The target is a DsbA-like thioredoxin domain-containing protein from Gammaproteobacteria. Its binding site combined a helical face, where charged side chains surrounded nonpolar ones, with a strand and its neighbouring loops.

Target sequence: MADFRIDIICDTVCPWAYLGYSRLKQAMEQLGDDYRFDIRWQPLELHPEVSTQGQDRIEYLTSRFGSEERLNEADHALQQVGKEEGIEFNFSDKAIIPNTYLSHQLIHIANTKKLGTNLALALFHAYFSDAKDIGDVDVLAEIGKQAGLDEDAIEDAFTEETKVKVEKKLAQFKKLEIDSSPTYVINDQYVIQGPHQAKDFFKVIMDIAEKTPA

The starting design was a 91-residue minibinder: GKFKSYILSSKEVKEYFEYLKEKIKNSSDEKEIIKYIKEAREIAEKNAVSRKLFNEIFDAVDKAIKKEKNEKHKKKIKNQLKFLKAFFYSA

Backbone model:
Amino acid sequence: MADFRIDIICDTVCPWAYLGYSRLKQAMEQLGDDYRFDIRWQPLELHPEVSTQGQDRIEYLTSRFGSEERLNEADHALQQVGKEEGIEFNFSDKAIIPNTYLSHQLIHIANTKKLGTNLALALFHAYFSDAKDIGDVDVLAEIGKQAGLDEDAIEDAFTEETKVKVEKKLAQFKKLEIDSSPTYVINDQYVIQGPHQAKDFFKVIMDIAEKTPA
Amino acid sequence: GKFKSYILSSKEVKEYFEYLKEKIKNSSDEKEIIKYIKEAREIAEKNAVSRKLFNEIFDAVDKAIKKEKNEKHKKKIKNQLKFLKAFFYSA
Repeated sequence: MADFRIDIICDTVCPWAYLGYSRLKQAMEQLGDDYRFDIRWQPLELHPEVSTQGQDRIEYLTSRFGSEERLNEADHALQQVGKEEGIEFNFSDKAIIPNTYLSHQLIHIANTKKLGTNLALALFHAYFSDAKDIGDVDVLAEIGKQAGLDEDAIEDAFTEETKVKVEKKLAQFKKLEIDSSPTYVINDQYVIQGPHQAKDFFKVIMDIAEKTPA
Repeated sequence: GKFKSYILSSKEVKEYFEYLKEKIKNSSDEKEIIKYIKEAREIAEKNAVSRKLFNEIFDAVDKAIKKEKNEKHKKKIKNQLKFLKAFFYSA
């Protein structure tokens, strides 16, 4: 019997964090019940410069890609990869790049309720499939309820105390030079970066298990 | 097993992307260009890659596409490049 802690450091608007969890889940399922996983979702902001009002997605990403053609090609490729994982990426003309700070506050509370994965997946679906503004507090409150958070937990998420806790996490990861999404920290010892294939997650977990006495 | 054996340093990523960029610039063979794009995708799937490095390799491939006269070869190269572009979302 092997116990694993995996801290998933990611942004809620990162499509590869969404795809990466689908692949990690496949690896965990293949490993079976002799392996137990404690998953905690940790904050990273891909777009910390975005104001609390957000920015138009096409305008923002076109600037970053250098052309709308590059953005369109990347979106199309992402949609093809998503189909392989059963994930529908819908990019509405009205889509935004939100400020994701409040979404990370909600995840922080959800972790303490053992609802971190339920919430993270609900946020990904809301953003990527339903084109919802996950920077909006009312939208986040509704998603939190859908993920199983009670009203008190949702209220706790949007306090100054929780904001400071997220700030400390962001500063901690910056100091550790964790600046890409997704990043996986396994058993507080092992760091892998990027969205891996399920077979790669499987190999890494097995290698770590062999090095760790039961 | 140290976990750092599972990722490349930022210096190693930069050196390999620069290598791939130069190989693409100096190739006129569509199969070679596709091979180098696939190597870049493998690195991007398992490592952090900067926006600058992505854009530089995108530019090199775009130039190779412009030089290619065979439309079927252009289409194959473009198809492979779009999957590398999808990793830009992590940058």

All structures and binding outcomes described here were computed, and none was measured.

At the start, the binder's helix 4 lay against target P15, W16 and the helical face from R57 to V81. Helix 3 gathered several side chains around target R70, helix 2 met target R23, H196, Q197 and D200, and the N-terminal loop ran along target V191 to Q193. Each mutant was made from, and compared with, the best design so far, called the baseline.

The first mutant swapped N to Y at position 55 in helix 3, where the asparagine had hydrogen-bonded to target R70. It ranked far worse. No reliable bound arrangement emerged, so the cause could only be inferred: a bulky, rigid ring may have been hard to fit beside the target's helical face.

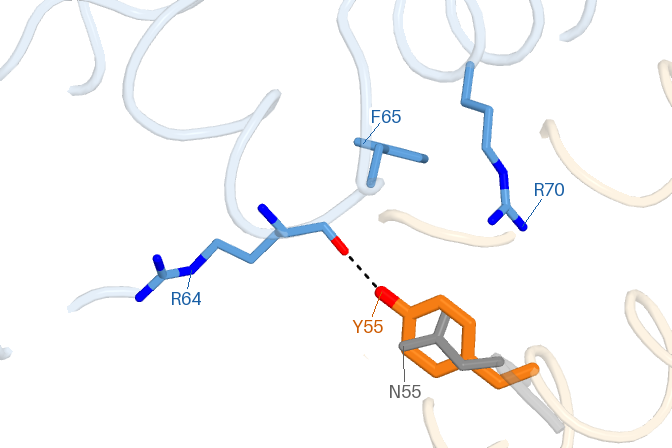
N to Y at binder position 55 near target R64, F65 and R70, with the old side chain gray, the new one orange and target residues blue. Only one of the repeated predictions is pictured each time, with dashes for its possible hydrogen bonds; the text goes by what most predictions agree on, which may be fewer bonds.

The swap of A to G at position 48 changed a loop residue that had only grazed target S180 and Q193. This mutant was a much poorer predicted binder. The glycine instead brushed target P195 and H196, while binder K46 lost its salt bridge to target D200 and binder N55 its hydrogen bond to target R70. Glycine frees the backbone, which may have unsettled the loop between helices 2 and 3.

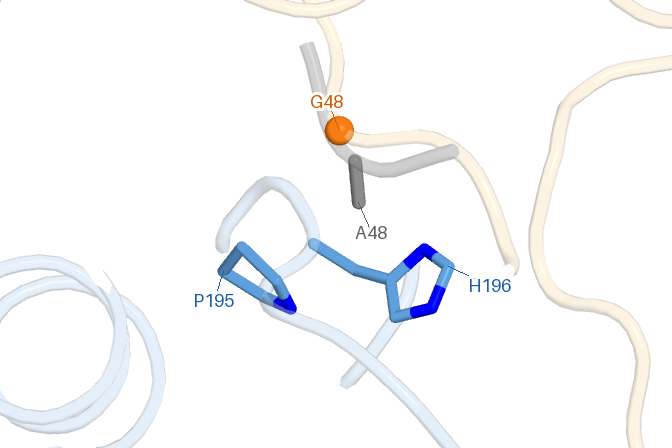
A to G at position 48 near target P195 and H196, with the old binder laid onto the new pose.

Next came K to R at position 46 in helix 2. The lysine had rested against target H196 and formed a salt bridge with D200. The mutant ranked better and became the baseline. Arginine kept both interactions and also packed against target D200, while binder E45 no longer sat close to that like charge. Its broad, flat charged group plausibly suited a spot between a histidine ring and a carboxylate.

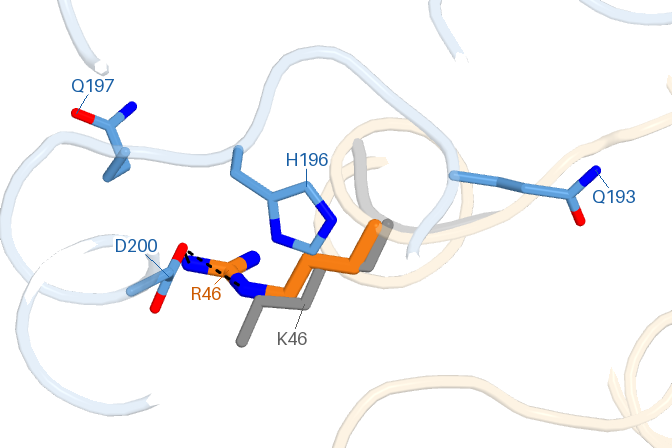
K to R at position 46, with target Q193, H196, Q197 and D200.

A double mutant combined E to Q at position 45 with R to V at position 46. The glutamate had paired with target R23 and hydrogen-bonded to Q197 and the H196 backbone, and the arginine had engaged target H196 and D200. Together the swaps were predicted to impair binding severely. The binder could not be placed with confidence. Removing two salt bridges while putting a β-branched residue in a helix may have been too much, but neither swap could be blamed alone.

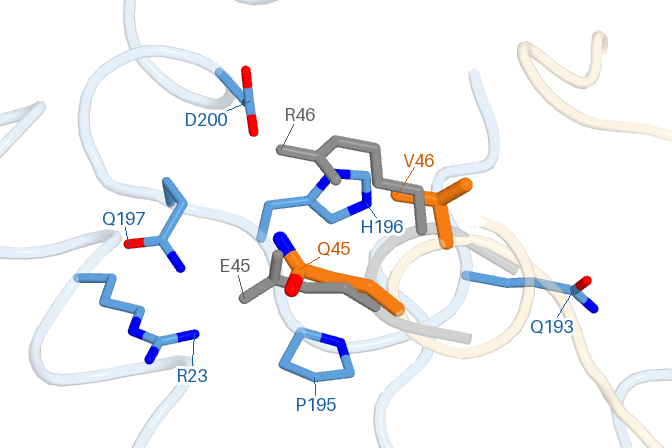
E to Q at position 45 and R to V at position 46, with target R23, H196, Q197 and D200.

In helix 4, Y to F at position 89 removed a single hydroxyl. The tyrosine had nestled among target P15, F65, A74 and L78 and hydrogen-bonded to R57 and D75. The mutant ranked far lower, and its bound position was uncertain. Since phenylalanine retains the ring, the likely loss was the hydroxyl's bonding to two charged residues beside an otherwise nonpolar pocket.

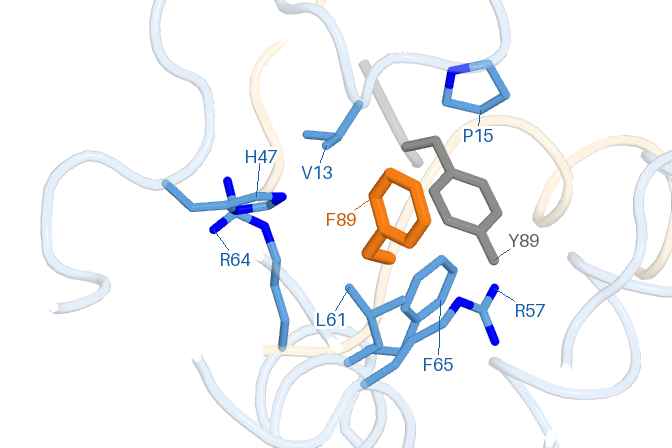
Y to F at position 89, laid onto the earlier design's pose, near target P15, R57, L61 and F65.

The swap of D to P at position 62 replaced a helix 3 aspartate that had formed a salt bridge with target R70. It was predicted to be very harmful, and gave no dependable model of the complex. Proline both removes the charge and lacks the backbone NH that a helix uses for hydrogen bonding, so either effect could have contributed.

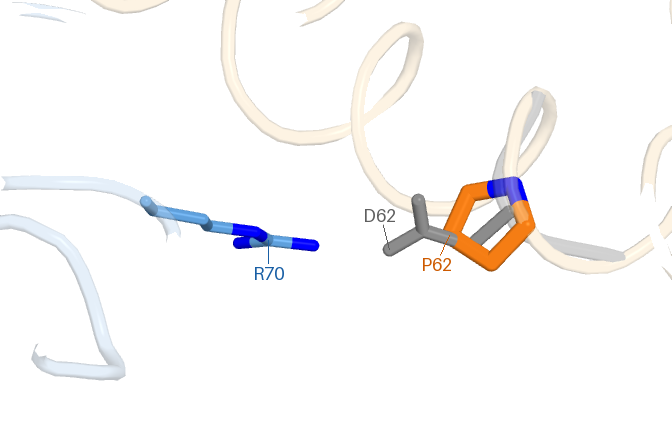
D to P at position 62, laid onto the earlier design's pose, beside target R70.

Two helix 4 swaps came together, F to D at position 83 and A to Y at position 86. The phenylalanine had covered target A77, Q80 and V81, and the alanine's backbone had hydrogen-bonded to target W16. The result was a far poorer predicted binder, with no trustworthy placement. A charge against a largely nonpolar patch and a large ring in a small space were both plausible causes.

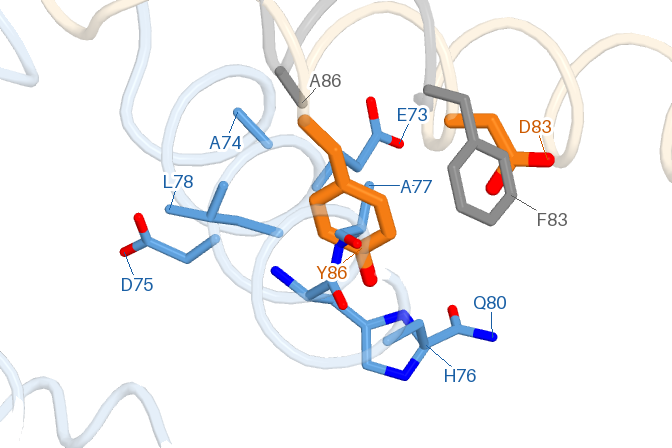
F to D at position 83 and A to Y at position 86, laid onto the earlier design's pose, near target A74, A77, L78 and Q80.

In the N-terminal loop, F to L at position 3 changed a residue that had leaned on target V191. This mutant ranked much worse. Yet leucine still touched target V191 and also reached V185 and Q189, so the contacts did not explain the drop. A flat aromatic ring may simply have suited this strand surface better.

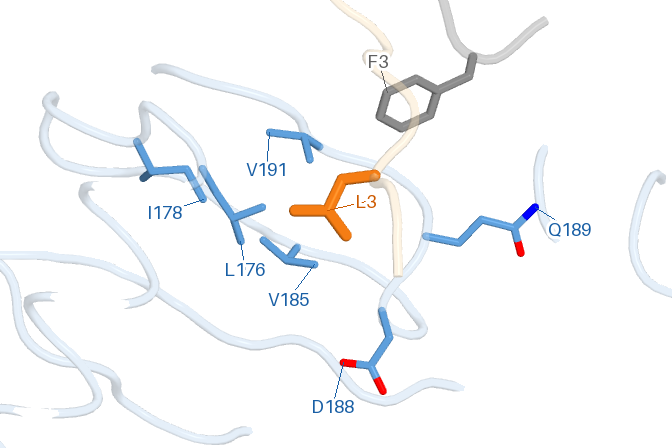
F to L at position 3 near target V185, Q189 and V191, with the old binder laid onto the new pose.

The next swap was K to L at position 85 in helix 4. The lysine had lain against target R70 and A74, forming a salt bridge with E73 but holding its positive charge near that of R70. The swap was predicted to improve binding and was carried forward. Leucine kept the packing on both residues and gave up the salt bridge. Relief from repulsion, with a nonpolar side chain well suited to a helix, probably outweighed that loss.

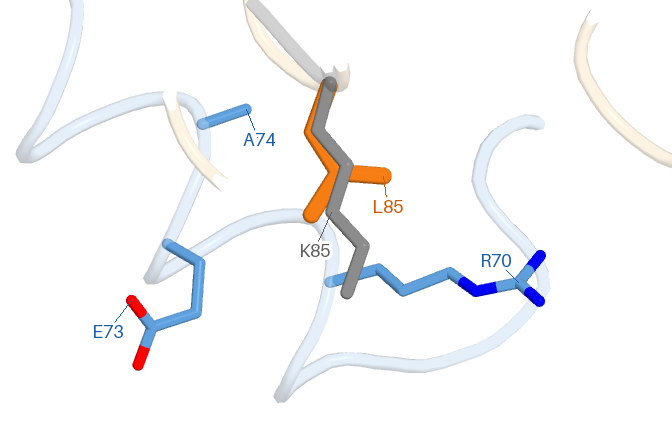
K to L at position 85, with target R70, E73 and A74.

Another mutant joined N to L at position 55 with F to Y at position 87 in helix 4. In this baseline the asparagine only skimmed target R70, while the phenylalanine sat against target W16 and P195. The pair ranked higher, and both swaps entered the baseline. Leucine lightly touched target R64, F65 and R70, and tyrosine kept the old ring's partners.

Elsewhere, binder A48 gained packing on target Q193 and binder S90 a backbone hydrogen bond with target S181. Binder E45 lost its salt bridge to target R23, and binder Y89 some packing. A small resettling of the interface might explain the gain, which could not be assigned to either swap. Position 55 evidently accepted leucine more readily than it had tyrosine.

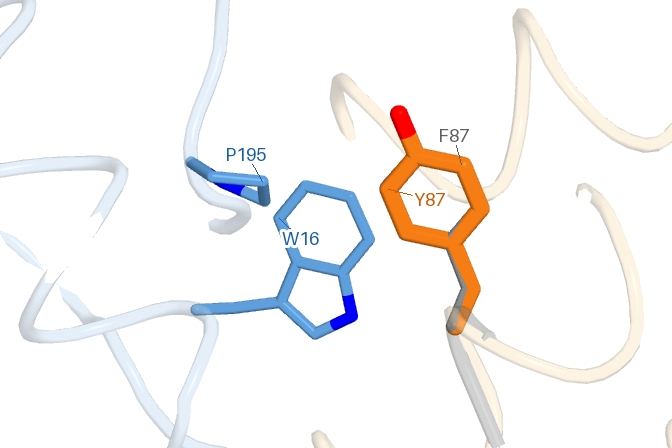
F to Y at position 87, with target W16 and P195.

Then Y to L at position 87 replaced the ring lying against target W16 and P195. The mutant ranked about the same, and tyrosine stayed. Leucine touched both residues, binder A86 gained contact with target A74, and binder E45 lost its packing on target H196 and Q197. Nonpolar bulk seemed sufficient at position 87, even without a ring.

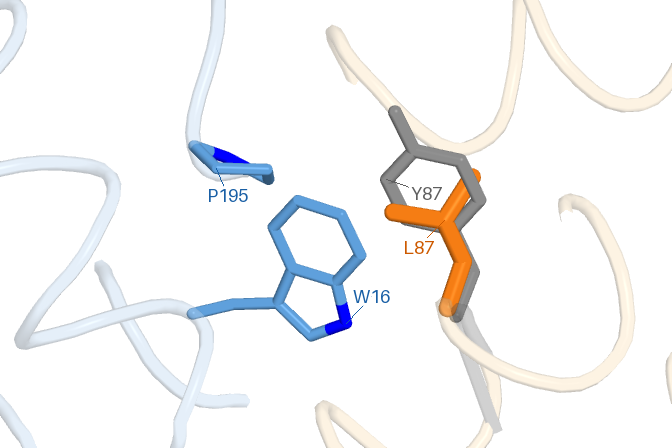
Y to L at position 87, with target W16 and P195.

The swaps of I to S at position 7, in the N-terminal loop, and L to Y at position 81, in helix 4, changed two residues with no consistent target contact in this baseline. The mutant was a better predicted binder, and both were kept. Serine hydrogen-bonded to the backbone of target Q193, while tyrosine just reached target R70. Binder K4 also gained packing on target Y190, and binder Y6 on target D207 and I208. The loop may have settled more closely onto the target, though the two swaps' contributions were not separated.

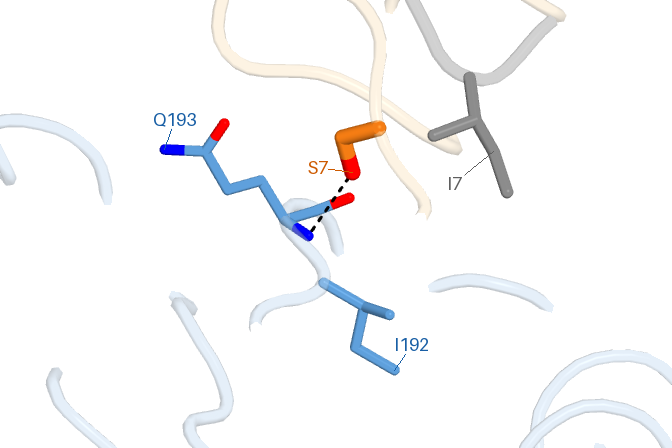
I to S at position 7, with target I192 and Q193.

In the same loop, S to Y at position 5 enlarged a residue that had scarcely met target V191. The ranking was essentially unchanged, so the baseline stood. The tyrosine did pack against that valine, but the extra contact apparently brought no net benefit.

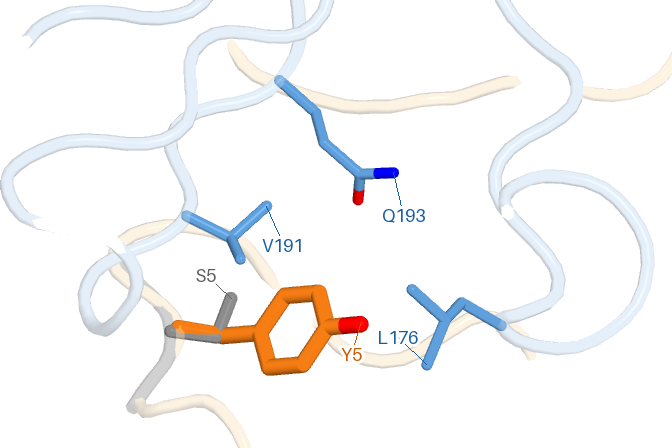
S to Y at position 5, with target L176, V191 and Q193.

Back in helix 2, R to Y at position 46 replaced the arginine that lay on target H196 and paired with D200. The swap was predicted to be harmless, without a gain, and was not kept. Tyrosine packed on both residues and hydrogen-bonded to the aspartate, while binder E45 lost its packing on target H196. A large neutral hydrogen-bond donor could apparently stand in for the positive charge.

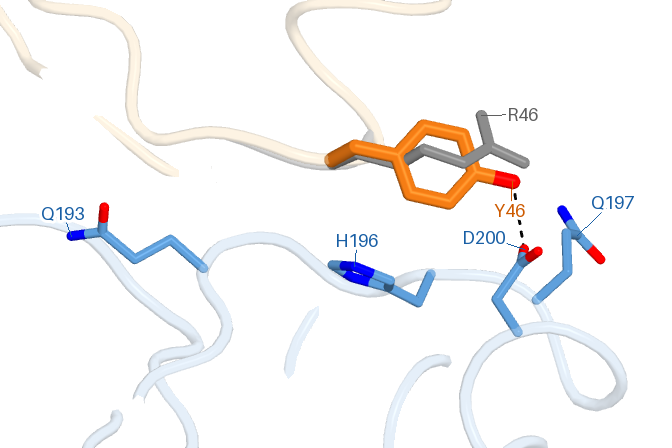
R to Y at position 46, with target Q193, H196, Q197 and D200.

The next mutant carried E to N at position 45 and Y to F at position 87. In this baseline the glutamate had a salt bridge to target R23 and contacts with H196 and Q197, and the tyrosine lay against target W16 and P195. It ranked about level with the baseline, which was retained. Asparagine held on to target H196 alone, while phenylalanine kept both ring contacts and binder Y89 regained target A74. Unless the swaps offset each other, neither that salt bridge nor the hydroxyl at position 87 was essential.

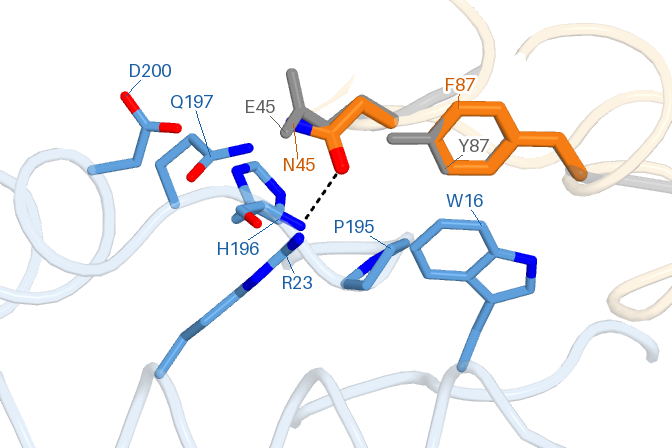
E to N at position 45 and Y to F at position 87, with target W16, R23, P195, H196 and Q197.

Another pairing was R to K at position 46 with Y to L at position 87. The arginine had contacted target H196 and D200, and the tyrosine target W16 and P195. Predicted binding hardly moved, and neither swap was adopted. Lysine preserved the packing and salt bridge, leucine packed only on target W16, and binder E45 lost contacts with target H196 and Q197. Arginine's earlier advantage did not show here, so it may have depended on the surrounding sequence.

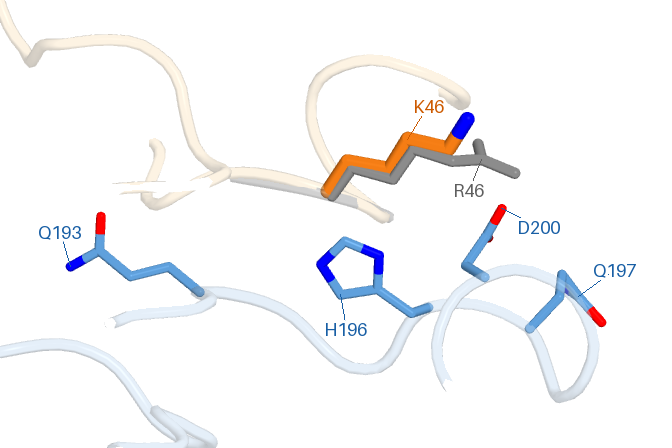
R to K at position 46, with target Q193, H196, Q197 and D200.

The swap of E to D at position 45 shortened the acidic side chain that met target R23, H196 and Q197. This was a comparable predicted binder, and glutamate remained. Aspartate kept the salt bridge and hydrogen bonds, but stopped packing on target Q197 and came near the like charge of D200. The position seemed tolerant of a shorter reach.

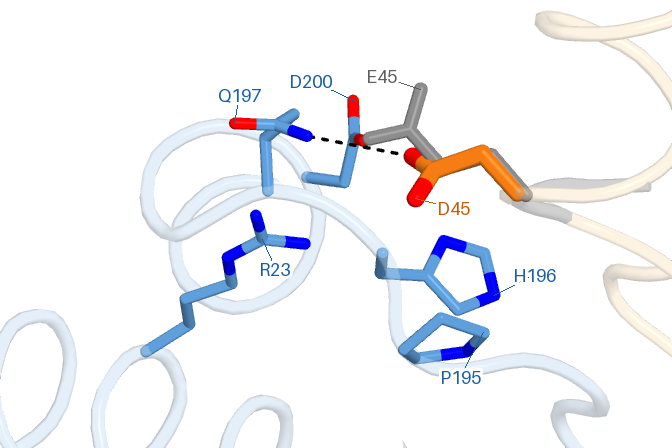
E to D at position 45, with target R23, H196, Q197 and D200.

The swap of S to G at position 7 removed the side chain that hydrogen-bonded to the backbone of target Q193. It ranked about the same, and serine was retained. Glycine made no lasting target contact, so that bond appeared dispensable. The earlier gain may have owed more to removing isoleucine, or to the tyrosine at position 81.

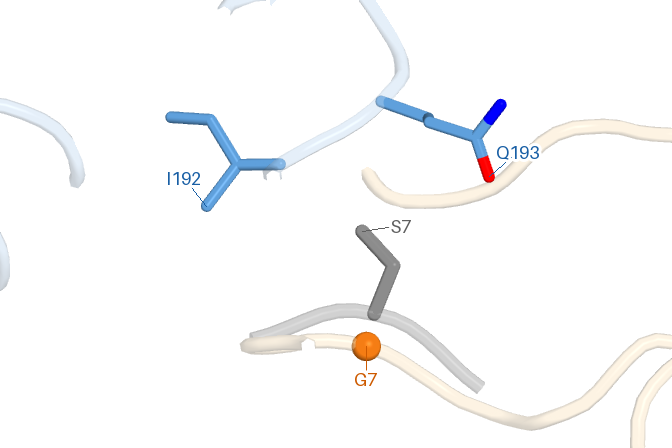
S to G at position 7, with target I192 and Q193.

The best design overall was therefore the baseline that carried K to R at position 46, K to L at position 85, N to L at position 55, F to Y at position 87, I to S at position 7 and L to Y at position 81. It ranked far better than the start, and its interface was predicted with confidence.

Final sequence: GKFKSYSLSSKEVKEYFEYLKEKIKNSSDEKEIIKYIKEAREIAERNAVSRKLFLEIFDAVDKAIKKEKNEKHKKKIKNQYKFLLAYFYSA

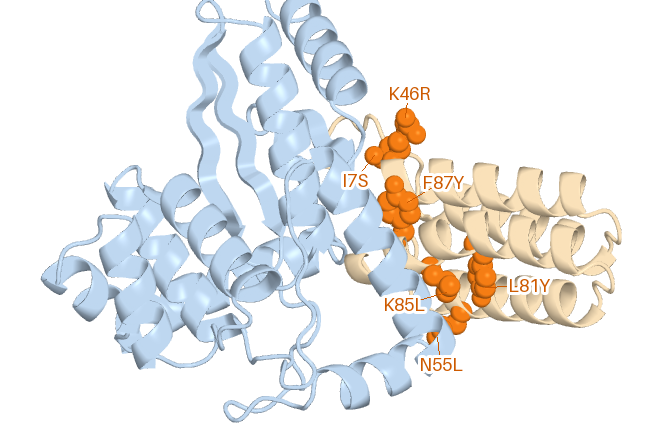
The whole final complex, with the target pale blue, the binder pale orange and side chains that differ from the start as orange spheres.

Against this target, the predictions favored a largely nonpolar face on binder helix 4. They preferred tyrosine at position 89, its hydroxyl reaching target R57 and D75, and leucine over lysine at position 85 beside target R70. Position 87 accepted F, Y or L against target W16. Phenylalanine at 83 and a small alanine at 86 were favored as a pair. In helix 3, the best design offered target R70 aspartates at 59 and 62 and phenylalanine at 58, with leucine at 55 nearby.

Along the target's strand, the predictions favored phenylalanine at binder position 3, with backbone pairing from positions 4 and 6, tyrosine packing at 6 and a small residue at 7. Near target H196 and D200, position 46 suited a large hydrogen-bond donor (R, K or Y), and position 45 accepted E, D or N. The changes to avoid were phenylalanine at 89, leucine at 3, glycine at 48, tyrosine at 55, proline at 62, glutamine at 45 together with valine at 46, and aspartate at 83 together with tyrosine at 86.